# Changing a minibinder against an Enterococcus PcfJ domain-containing protein

Our target was a PcfJ domain-containing protein from Enterococcus.

Target sequence: MKQVRRLKTFKLKQHGKYSLLVKHLQSHPHFKLIKTNKELFLEGSTMHHCVYSYLEKIQRGGSTIWKYERRKHRYTVEIEKRKYGNYEVVQCYGKYDSLPDEQELQVIRKIVAAIPYK

Starting binder sequence: SLQEYLKKEIKSFKKEVTALLKELEKEAKKASGKEKAKLEKHILILEFMIMASELDLDNLKRPGLEERVLKRYENDFNVMKRDFAKIKKDLQ

Computed backbone of the complex, before any changes:
Amino acid sequence: MKQVRRLKTFKLKQHGKYSLLVKHLQSHPHFKLIKTNKELFLEGSTMHHCVYSYLEKIQRGGSTIWKYERRKHRYTVEIEKRKYGNYEVVQCYGKYDSLPDEQELQVIRKIVAAIPYK
Amino acid sequence: SLQEYLKKEIKSFKKEVTALLKELEKEAKKASGKEKAKLEKHILILEFMIMASELDLDNLKRPGLEERVLKRYENDFNVMKRDFAKIKKDLQ
């Protein structure tokens, strides 16, 4: 594993437009917010996909990246605030860019769609 | 093939990012205060891009990658290229 030892850890910027998303979703047992550049790199490294290319998108408030784990399901989930204010799952992939189980994806989308927004 | 094209382009990008990183490291040694902090922020992002490029190249060694997966690598690479271009612009 090429090591994150060369990365100085910094916190990803927390944008106010995602405050309700974070409030309601980070307490959900199957979701963990990626909060640092090191966590972002490790997610891509662990999952063998290129989520780490979204570092600057996160910093400018373009999306949030979440680790999802329930039973056998392990996904990287990208959630954006859309123009009408609602939150949506815009990407959801497993290891090696595998497609998620369709029923599980619908569960994830339902959870995200129920989050209050302004 | 798209896979070989991407490997070639990512290698070239990594070299370009590395060259700018070395330049910024020299500048940061001479800088102080807010200017040094700004350069160090960019240095962290460039280091991240180099490591990300190395992982992309490693993953792209695998044979038989689906076109869908290759397109994801291409799209995400284009995101990194745009972010790198923005850093170069900011340093003007």

Nothing here was measured: every structure and every effect on binding is a computed prediction.

## Trial 1: Leu55 to Val, Met80 to Arg and Asp83 to Arg

After these three changes, the binder showed a loss in predicted affinity relative to the starting design, so we kept the start. On the binder's second helix, Leu55 had lain against the target's Phe41, Ser45 and Tyr52, and the shorter valine reached only Tyr52. On the third helix, Arg80 hardly met the target, while Arg83 traded aspartate's salt bridge with target Arg60 for one with target Glu56. We could not single out a culprit.

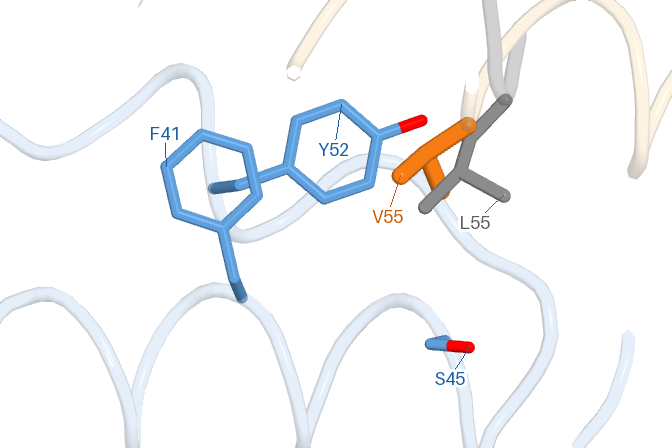
Leu55 to Val beside the target's Phe41, Ser45 and Tyr52, with the old side chain gray, the new one orange and target residues blue. Each close-up shows one of several predicted models, with close polar atoms joined by dashes; the text follows the consensus of the predictions, so the two can differ.

## Trial 2: Leu44 to Tyr, Arg72 to Leu and Met80 to Glu

This set made predicted binding far weaker and was dropped. The variant had no reliable placement on the target, so we could only ask what had been removed. Leu44 had rested on the target's Lys8 and Phe10, and Met80 on its Ser53. Arg72 had made a hydrogen bond to target Gln91 and a salt bridge with target Asp97, neither of which a leucine side chain can form.

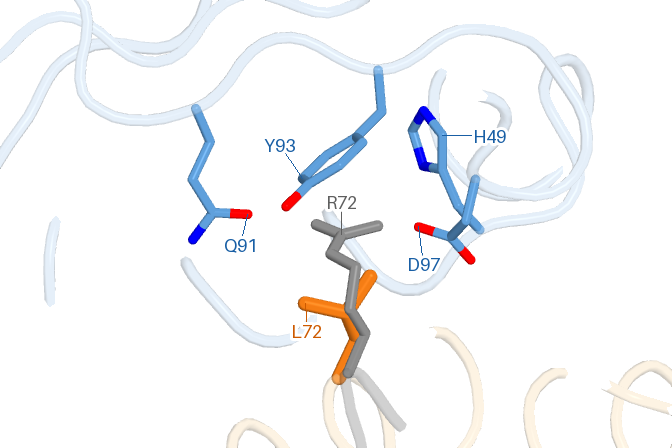
Arg72 to Leu, with the target's His49, Gln91, Tyr93 and Asp97.

## Trial 3: Phe48 to Tyr

The flag on Phe48 to Tyr was a possible no-op for predicted affinity, and we stayed with phenylalanine. This second-helix ring sat among the target's Leu7, Asn37, Leu40, Phe41, Tyr52 and Leu55, a largely hydrophobic patch. Tyrosine lost Leu40 but gained a hydrogen bond to the backbone of target Tyr52. Elsewhere, the bond from binder Asp76 to target Tyr54 disappeared. Apparently the site could accommodate a hydroxyl, without any net reward.

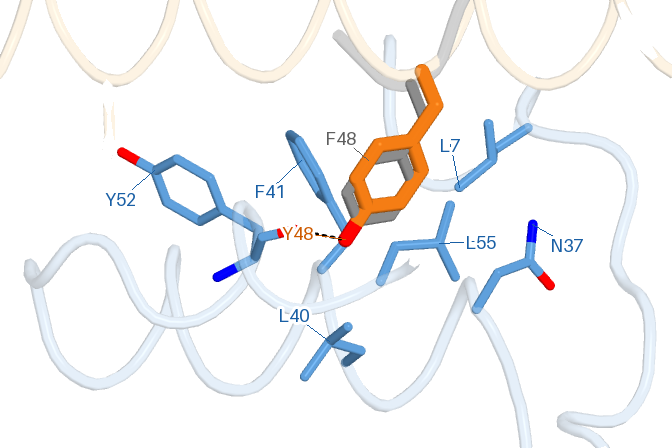
Phe48 to Tyr among the target's Leu7, Asn37, Leu40, Phe41, Tyr52 and Leu55.

## Trial 4: Met51 to Ile

With isoleucine at position 51, binding was expected to decrease relative to the best design so far, and the change was discarded. Methionine, on the second helix, had touched the target's Leu7 and Phe41. Isoleucine kept both and added Gln3, but binder Phe48 lost target Leu40, and binder Ile45 lost target Glu56. Those losses had also occurred in the neutral trial 3, so the contacts offered little explanation. Perhaps a side chain branched near the backbone fitted awkwardly here.

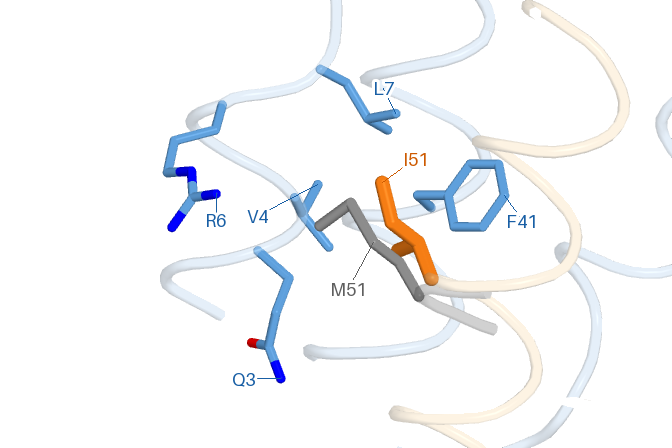
Met51 to Ile, with the target's Gln3, Val4, Arg6, Leu7 and Phe41.

## Trial 5: Glu54 to Asp, Arg62 to Tyr and Val79 to Ala

Think of this trio as a downgrade to predicted binding, which we left behind. Binder position 54 had no lasting contact before or after. Arg62, in the loop between the second and third helices, had leaned on target Tyr96, and its replacement found no steady partner. Alanine gave up Val79's faint touch on target Ser53. Both aspartate and tyrosine also favor helices less than the residues they replaced, but the trial separated none of these effects.

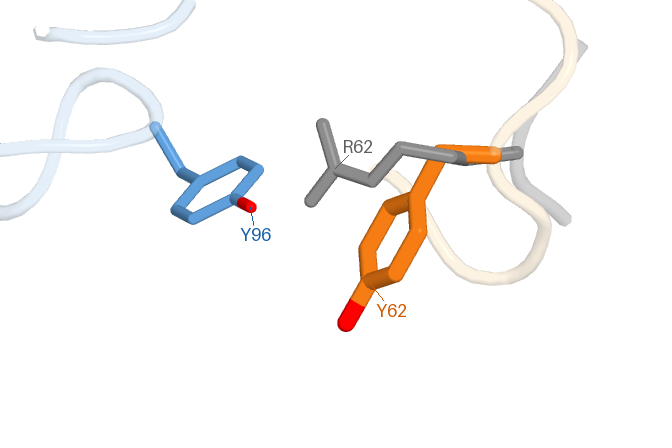
Arg62 to Tyr near the target's Tyr96.

## Trial 6: Met80 to Asp

After Met80 to Asp, the binder showed a large loss in predicted affinity, and we kept methionine. Its flexible, nonpolar side chain had rested on target Ser53, and with aspartate no convincing complex emerged. A short, charged group may have been costly to bury there, or may have unsettled the third helix. Trial 2 had also put an acid here and lost its placement, although alongside other changes.

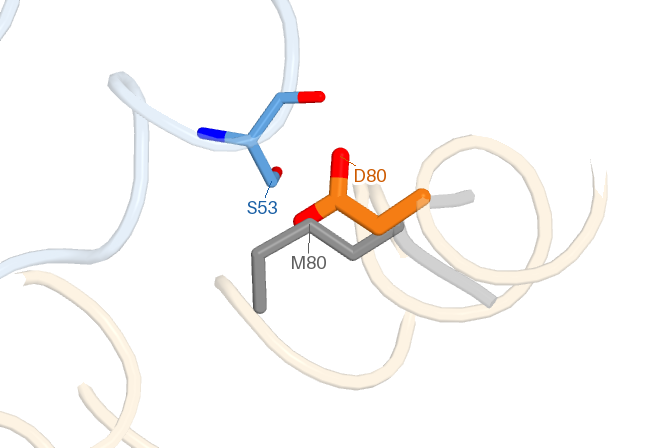
Met80 to Asp near the target's Ser53, with the variant laid onto the earlier design's pose.

## Trial 7: Phe48 to Leu, Leu55 to Ala and Arg68 to Glu

These changes made predicted binding far stronger, and all three entered the best design so far. Yet look at what they gave up. Leu48 touched the target's Leu7, Phe10 and Phe41, leaving much of the ring's old patch. Ala55 had no steady contact. Neither did Glu68, on the third helix, where arginine had bonded to the backbone of target Asp97.

The new contacts came elsewhere, around target Tyr52. It lost its hydrogen bond to binder Asp56, but binder Met49 and Asp76 now lay against it, and Asp76 bonded to its backbone. One reading was that smaller side chains let the helices settle differently around this tyrosine, though no single change could claim the credit.

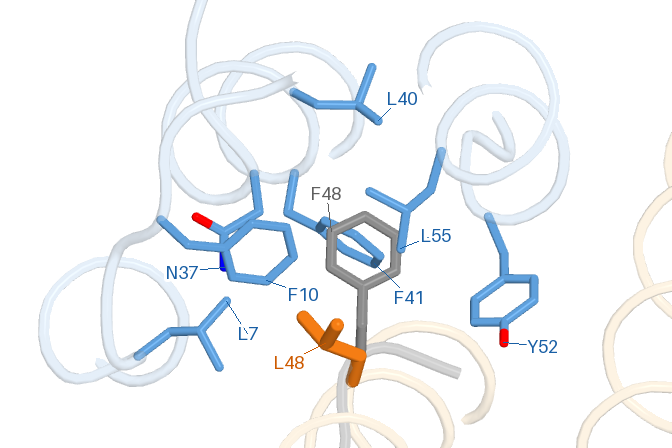
Phe48 to Leu, with the target's Leu7, Phe10, Asn37, Leu40, Phe41, Tyr52 and Leu55.

## Trial 8: Arg72 to Gln

The flag on Arg72 to Gln was, tentatively, no change in predicted affinity, and arginine stayed. It had formed a hydrogen bond with target Tyr93 and a salt bridge with target Asp97, whereas the neutral glutamine held no steady contact. However, the binder was modelled in a different pose, so the tie could not tell us that arginine was dispensable in the previous one.

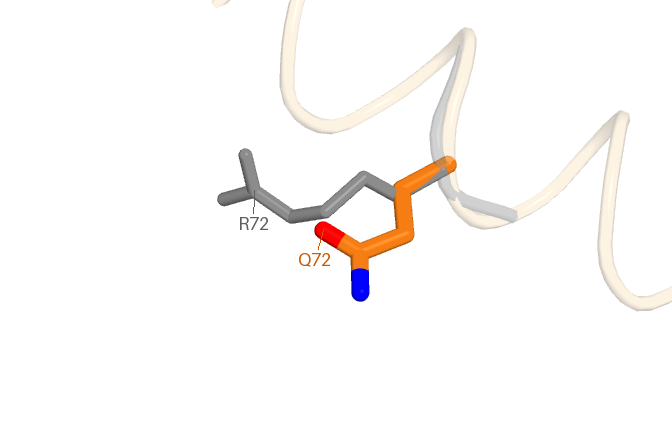
Arg72 to Gln, with the old binder laid onto the new pose and no target residue close enough to draw.

## Trial 9: Ala52 to Lys, Arg72 to Tyr and Asp83 to Gln

Once these changes were made, binding was expected to fall sharply, and we set them aside. No trustworthy pose was found. The binder's small Ala52 had sat against the target's Phe41 and Tyr52, where a long, charged lysine might not fit. Arg72's salt bridge was no longer possible, and Asp83 had been hydrogen-bonded to target Tyr52. Any of the three could have mattered.

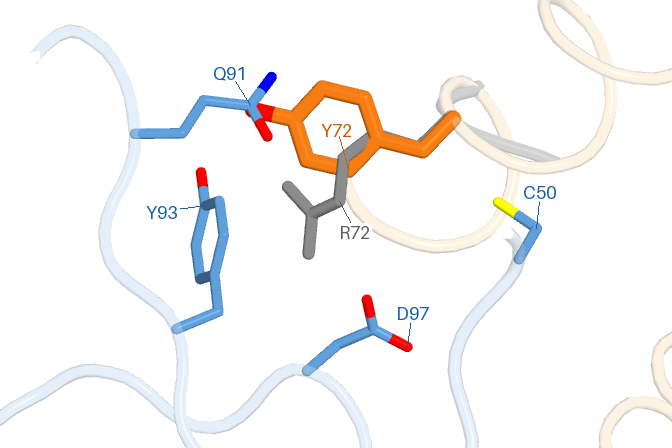
Arg72 to Tyr, with the target's Cys50, Gln91, Tyr93 and Asp97 and the variant laid onto the earlier design's pose.

## Trial 10: Met51 to Gln

Think of Met51 to Gln as an upgrade to predicted binding, which we carried forward. Methionine had by now been lying against the target's Gln3, Val4 and Leu7, while glutamine touched Phe41 instead. Meanwhile, binder Leu48 reached target Leu55, and binder Asn59 gained a hydrogen bond to target His48. The benefit may have come from letting the second helix seat better, more than from anything the amide itself bound.

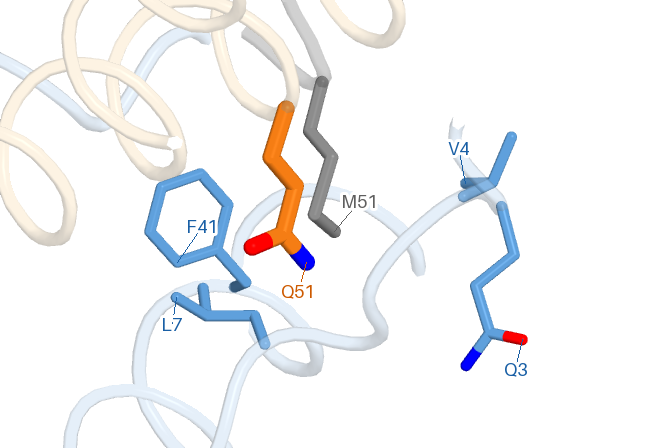
Met51 to Gln, with the target's Gln3, Val4, Leu7 and Phe41.

## Trial 11: Asn59 to Thr

After Asn59 to Thr, predicted affinity was on a par with the best design so far, which we retained. Asparagine, late in the second helix, had been hydrogen-bonded to target His48. Threonine only grazed the target's Ala113 and Ala114, in a different pose altogether. We were comparing two placements, and so learned little about the value of that bond.

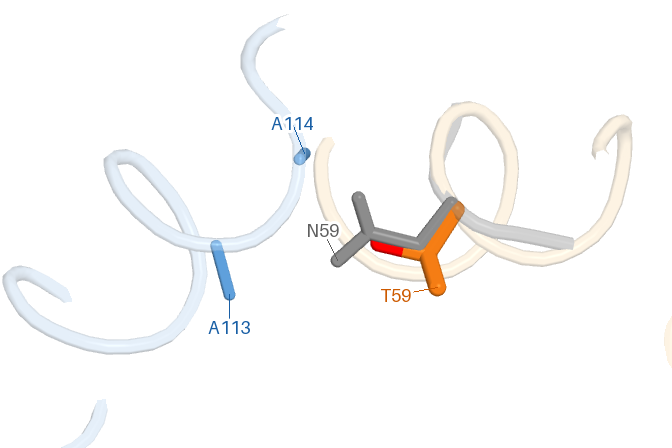
Asn59 to Thr near the target's Ala113 and Ala114, with the old binder laid onto the new pose.

## Trial 12: Val79 to Tyr

Val79 to Tyr made predicted binding weaker and was not kept. From the third helix, valine had fitted against the target's Tyr52, Ser53 and Glu56. Tyrosine kept the first two and lost Glu56. The much larger ring bought no new partner, which suggested that a compact side chain suited this spot better.

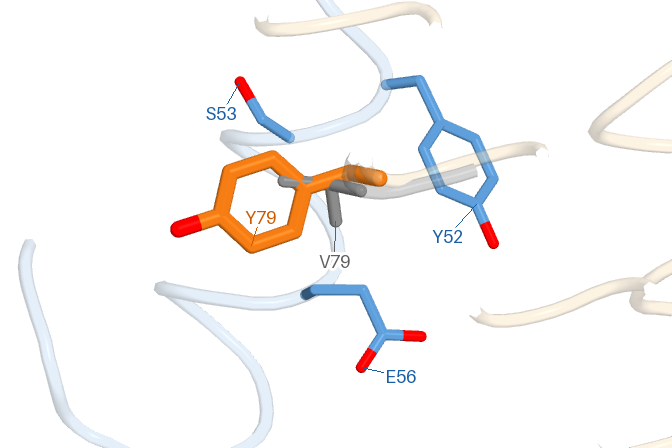
Val79 to Tyr beside the target's Tyr52, Ser53 and Glu56.

## Trial 13: Asn59 to Leu, Glu68 to Met and Val79 to Tyr

The flag on this combination was a predicted affinity loss, and we passed over it. Leu59 spread across the target's His48, His49 and Cys50 but gave up asparagine's hydrogen bond. Met68, like glutamate, had no steady partner. This time Tyr79 kept all of valine's contacts, including target Glu56, so losing that contact could not be a general explanation for the poorer tyrosine variants.

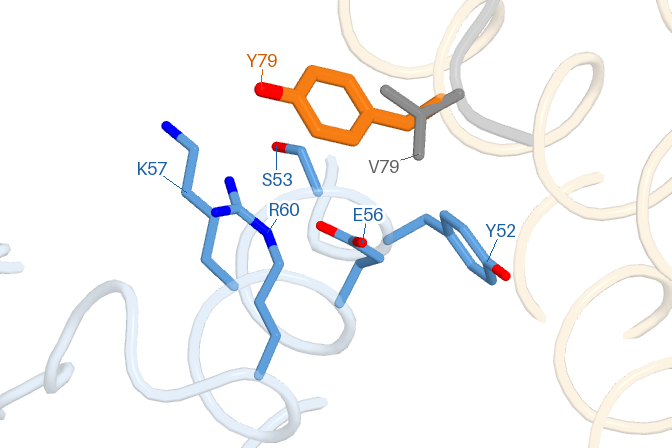
Val79 to Tyr, with the target's Tyr52, Ser53, Glu56, Lys57 and Arg60.

## Trial 14: Leu44 to Trp

With tryptophan at position 44, binding was expected to drop steeply, so leucine remained. Both side chains, on the second helix, lay against target Phe10, and tryptophan even added a hydrogen bond to the backbone of target Lys8. But binder Leu48 lost Phe10, and both binder Val79 and the salt-bridging Arg82 let go of target Glu56. The bulky ring probably nudged the binder out of position. Tyrosine here had also been part of a much poorer variant in trial 2.

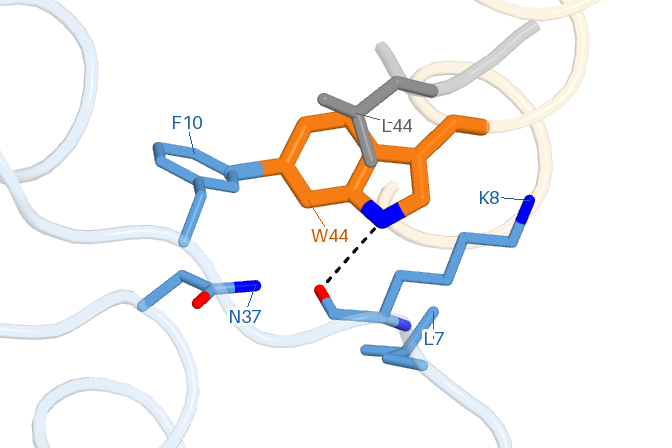
Leu44 to Trp, with the target's Leu7, Lys8, Phe10 and Asn37.

## Trial 15: Leu48 to Phe

Think of Leu48 to Phe as a large upgrade to predicted binding, and it became part of the best design so far. Leucine had touched the target's Leu7, Phe10, Phe41 and Leu55. The ring left the first two and settled among Asn37, Leu40, Phe41, Val51, Tyr52 and Leu55, apparently filling that hollow more fully. Binder Leu44 regained target Lys8 and binder Gln51 reached target Leu7, although Ala52's contacts and Asn59's hydrogen bond were lost.

Notice that this reversed part of trial 7. That earlier gain may therefore have come from Ala55, Glu68 or both, though position 51 had also changed since.

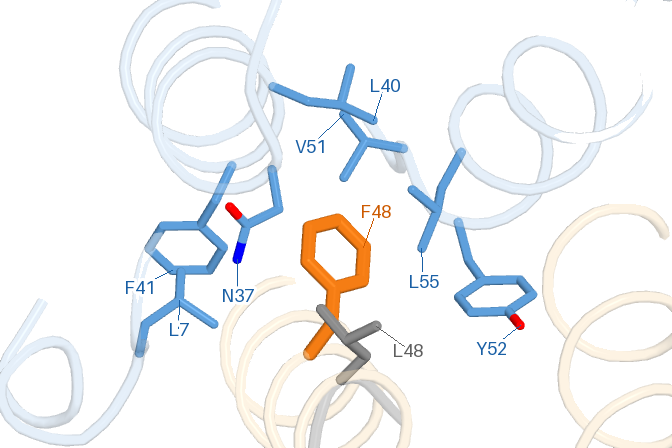
Leu48 to Phe among the target's Leu7, Asn37, Leu40, Phe41, Val51, Tyr52 and Leu55.

## Trial 16: Gln51 to Val, Asp76 to Leu and Asp83 to Met

After these changes, the binder showed a large loss in predicted affinity, and none was adopted. Val51 kept glutamine's contacts with the target's Leu7 and Phe41. On the third helix, Asp76 had bonded to the backbone of the target's Tyr52 and Ser53 and to the Ser53 side chain, and leucine offered only nonpolar contact. Met83 exchanged a hydrogen bond to target Tyr52 for a touch on Glu56. Losing these bonds was a plausible cause, though valine also brought back the branching tried in trial 4.

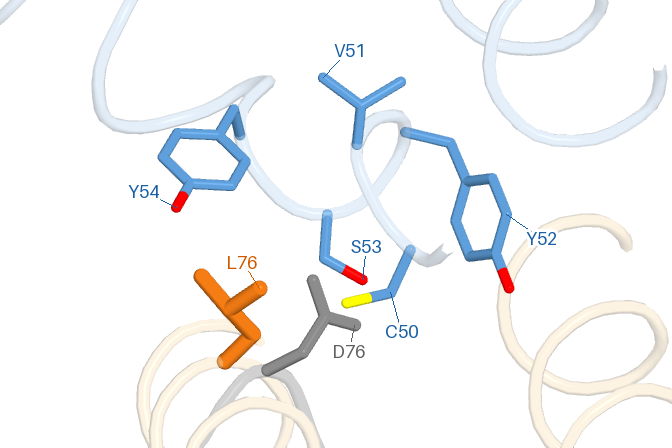
Asp76 to Leu, with the target's Cys50, Val51, Tyr52, Ser53 and Tyr54.

## Trial 17: Gln51 to Gly

Gln51 to Gly made predicted binding no different, and we kept glutamine. It had rested on the target's Leu7 and Phe41, while glycine scarcely brushed Phe41. If the whole side chain could go without penalty, this position probably mattered more for what it avoided obstructing than for what it gripped.

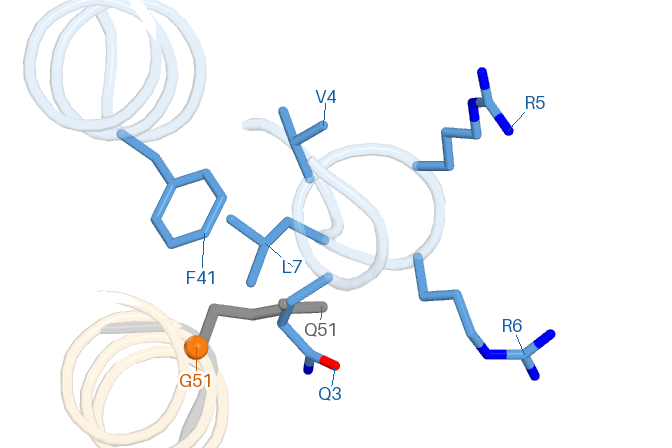
Gln51 to Gly, with the target's Gln3, Val4, Arg5, Arg6, Leu7 and Phe41.

## What this target wants from a binder

The best design overall came from trial 15. It differed from the start by Met51 to Gln, Leu55 to Ala and Arg68 to Glu, and was predicted to bind far better, with a confidently modelled interface.

Final binder sequence: SLQEYLKKEIKSFKKEVTALLKELEKEAKKASGKEKAKLEKHILILEFMIQASEADLDNLKRPGLEEEVLKRYENDFNVMKRDFAKIKKDLQ

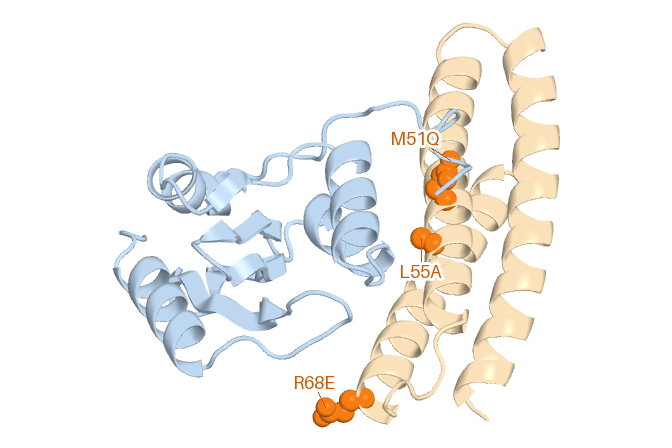
The whole final complex, with the target pale blue, the binder pale orange and the side chains that differ from the start as orange spheres.

On the binder's second helix, the predictions favored an aromatic ring at 48, with phenylalanine filling the hollow around the target's Leu40, Phe41 and Leu55. They favored leucine at 44 against target Phe10, and glutamine at 51, where glycine did as well. Ala55 and Glu68 were supported only as part of a combination.

Target Tyr52 was a hub, surrounded by the binder's Phe48, Met49, Asp76, Val79, Met80 and Asp83. Here the predictions favored compact valine at 79, methionine at 80 and, less directly, hydrogen-bonding aspartates at 76 and 83. Binder Arg72 and Arg82 formed salt bridges with the target's Asp97 and Glu56, though the need for them was not established.

The predictions argued against large rings at 44 and 79, an acid at 80, and isoleucine or perhaps valine at 51. Above all, they favored side chains that let both helices sit well, since an added contact at one position often came with losses elsewhere.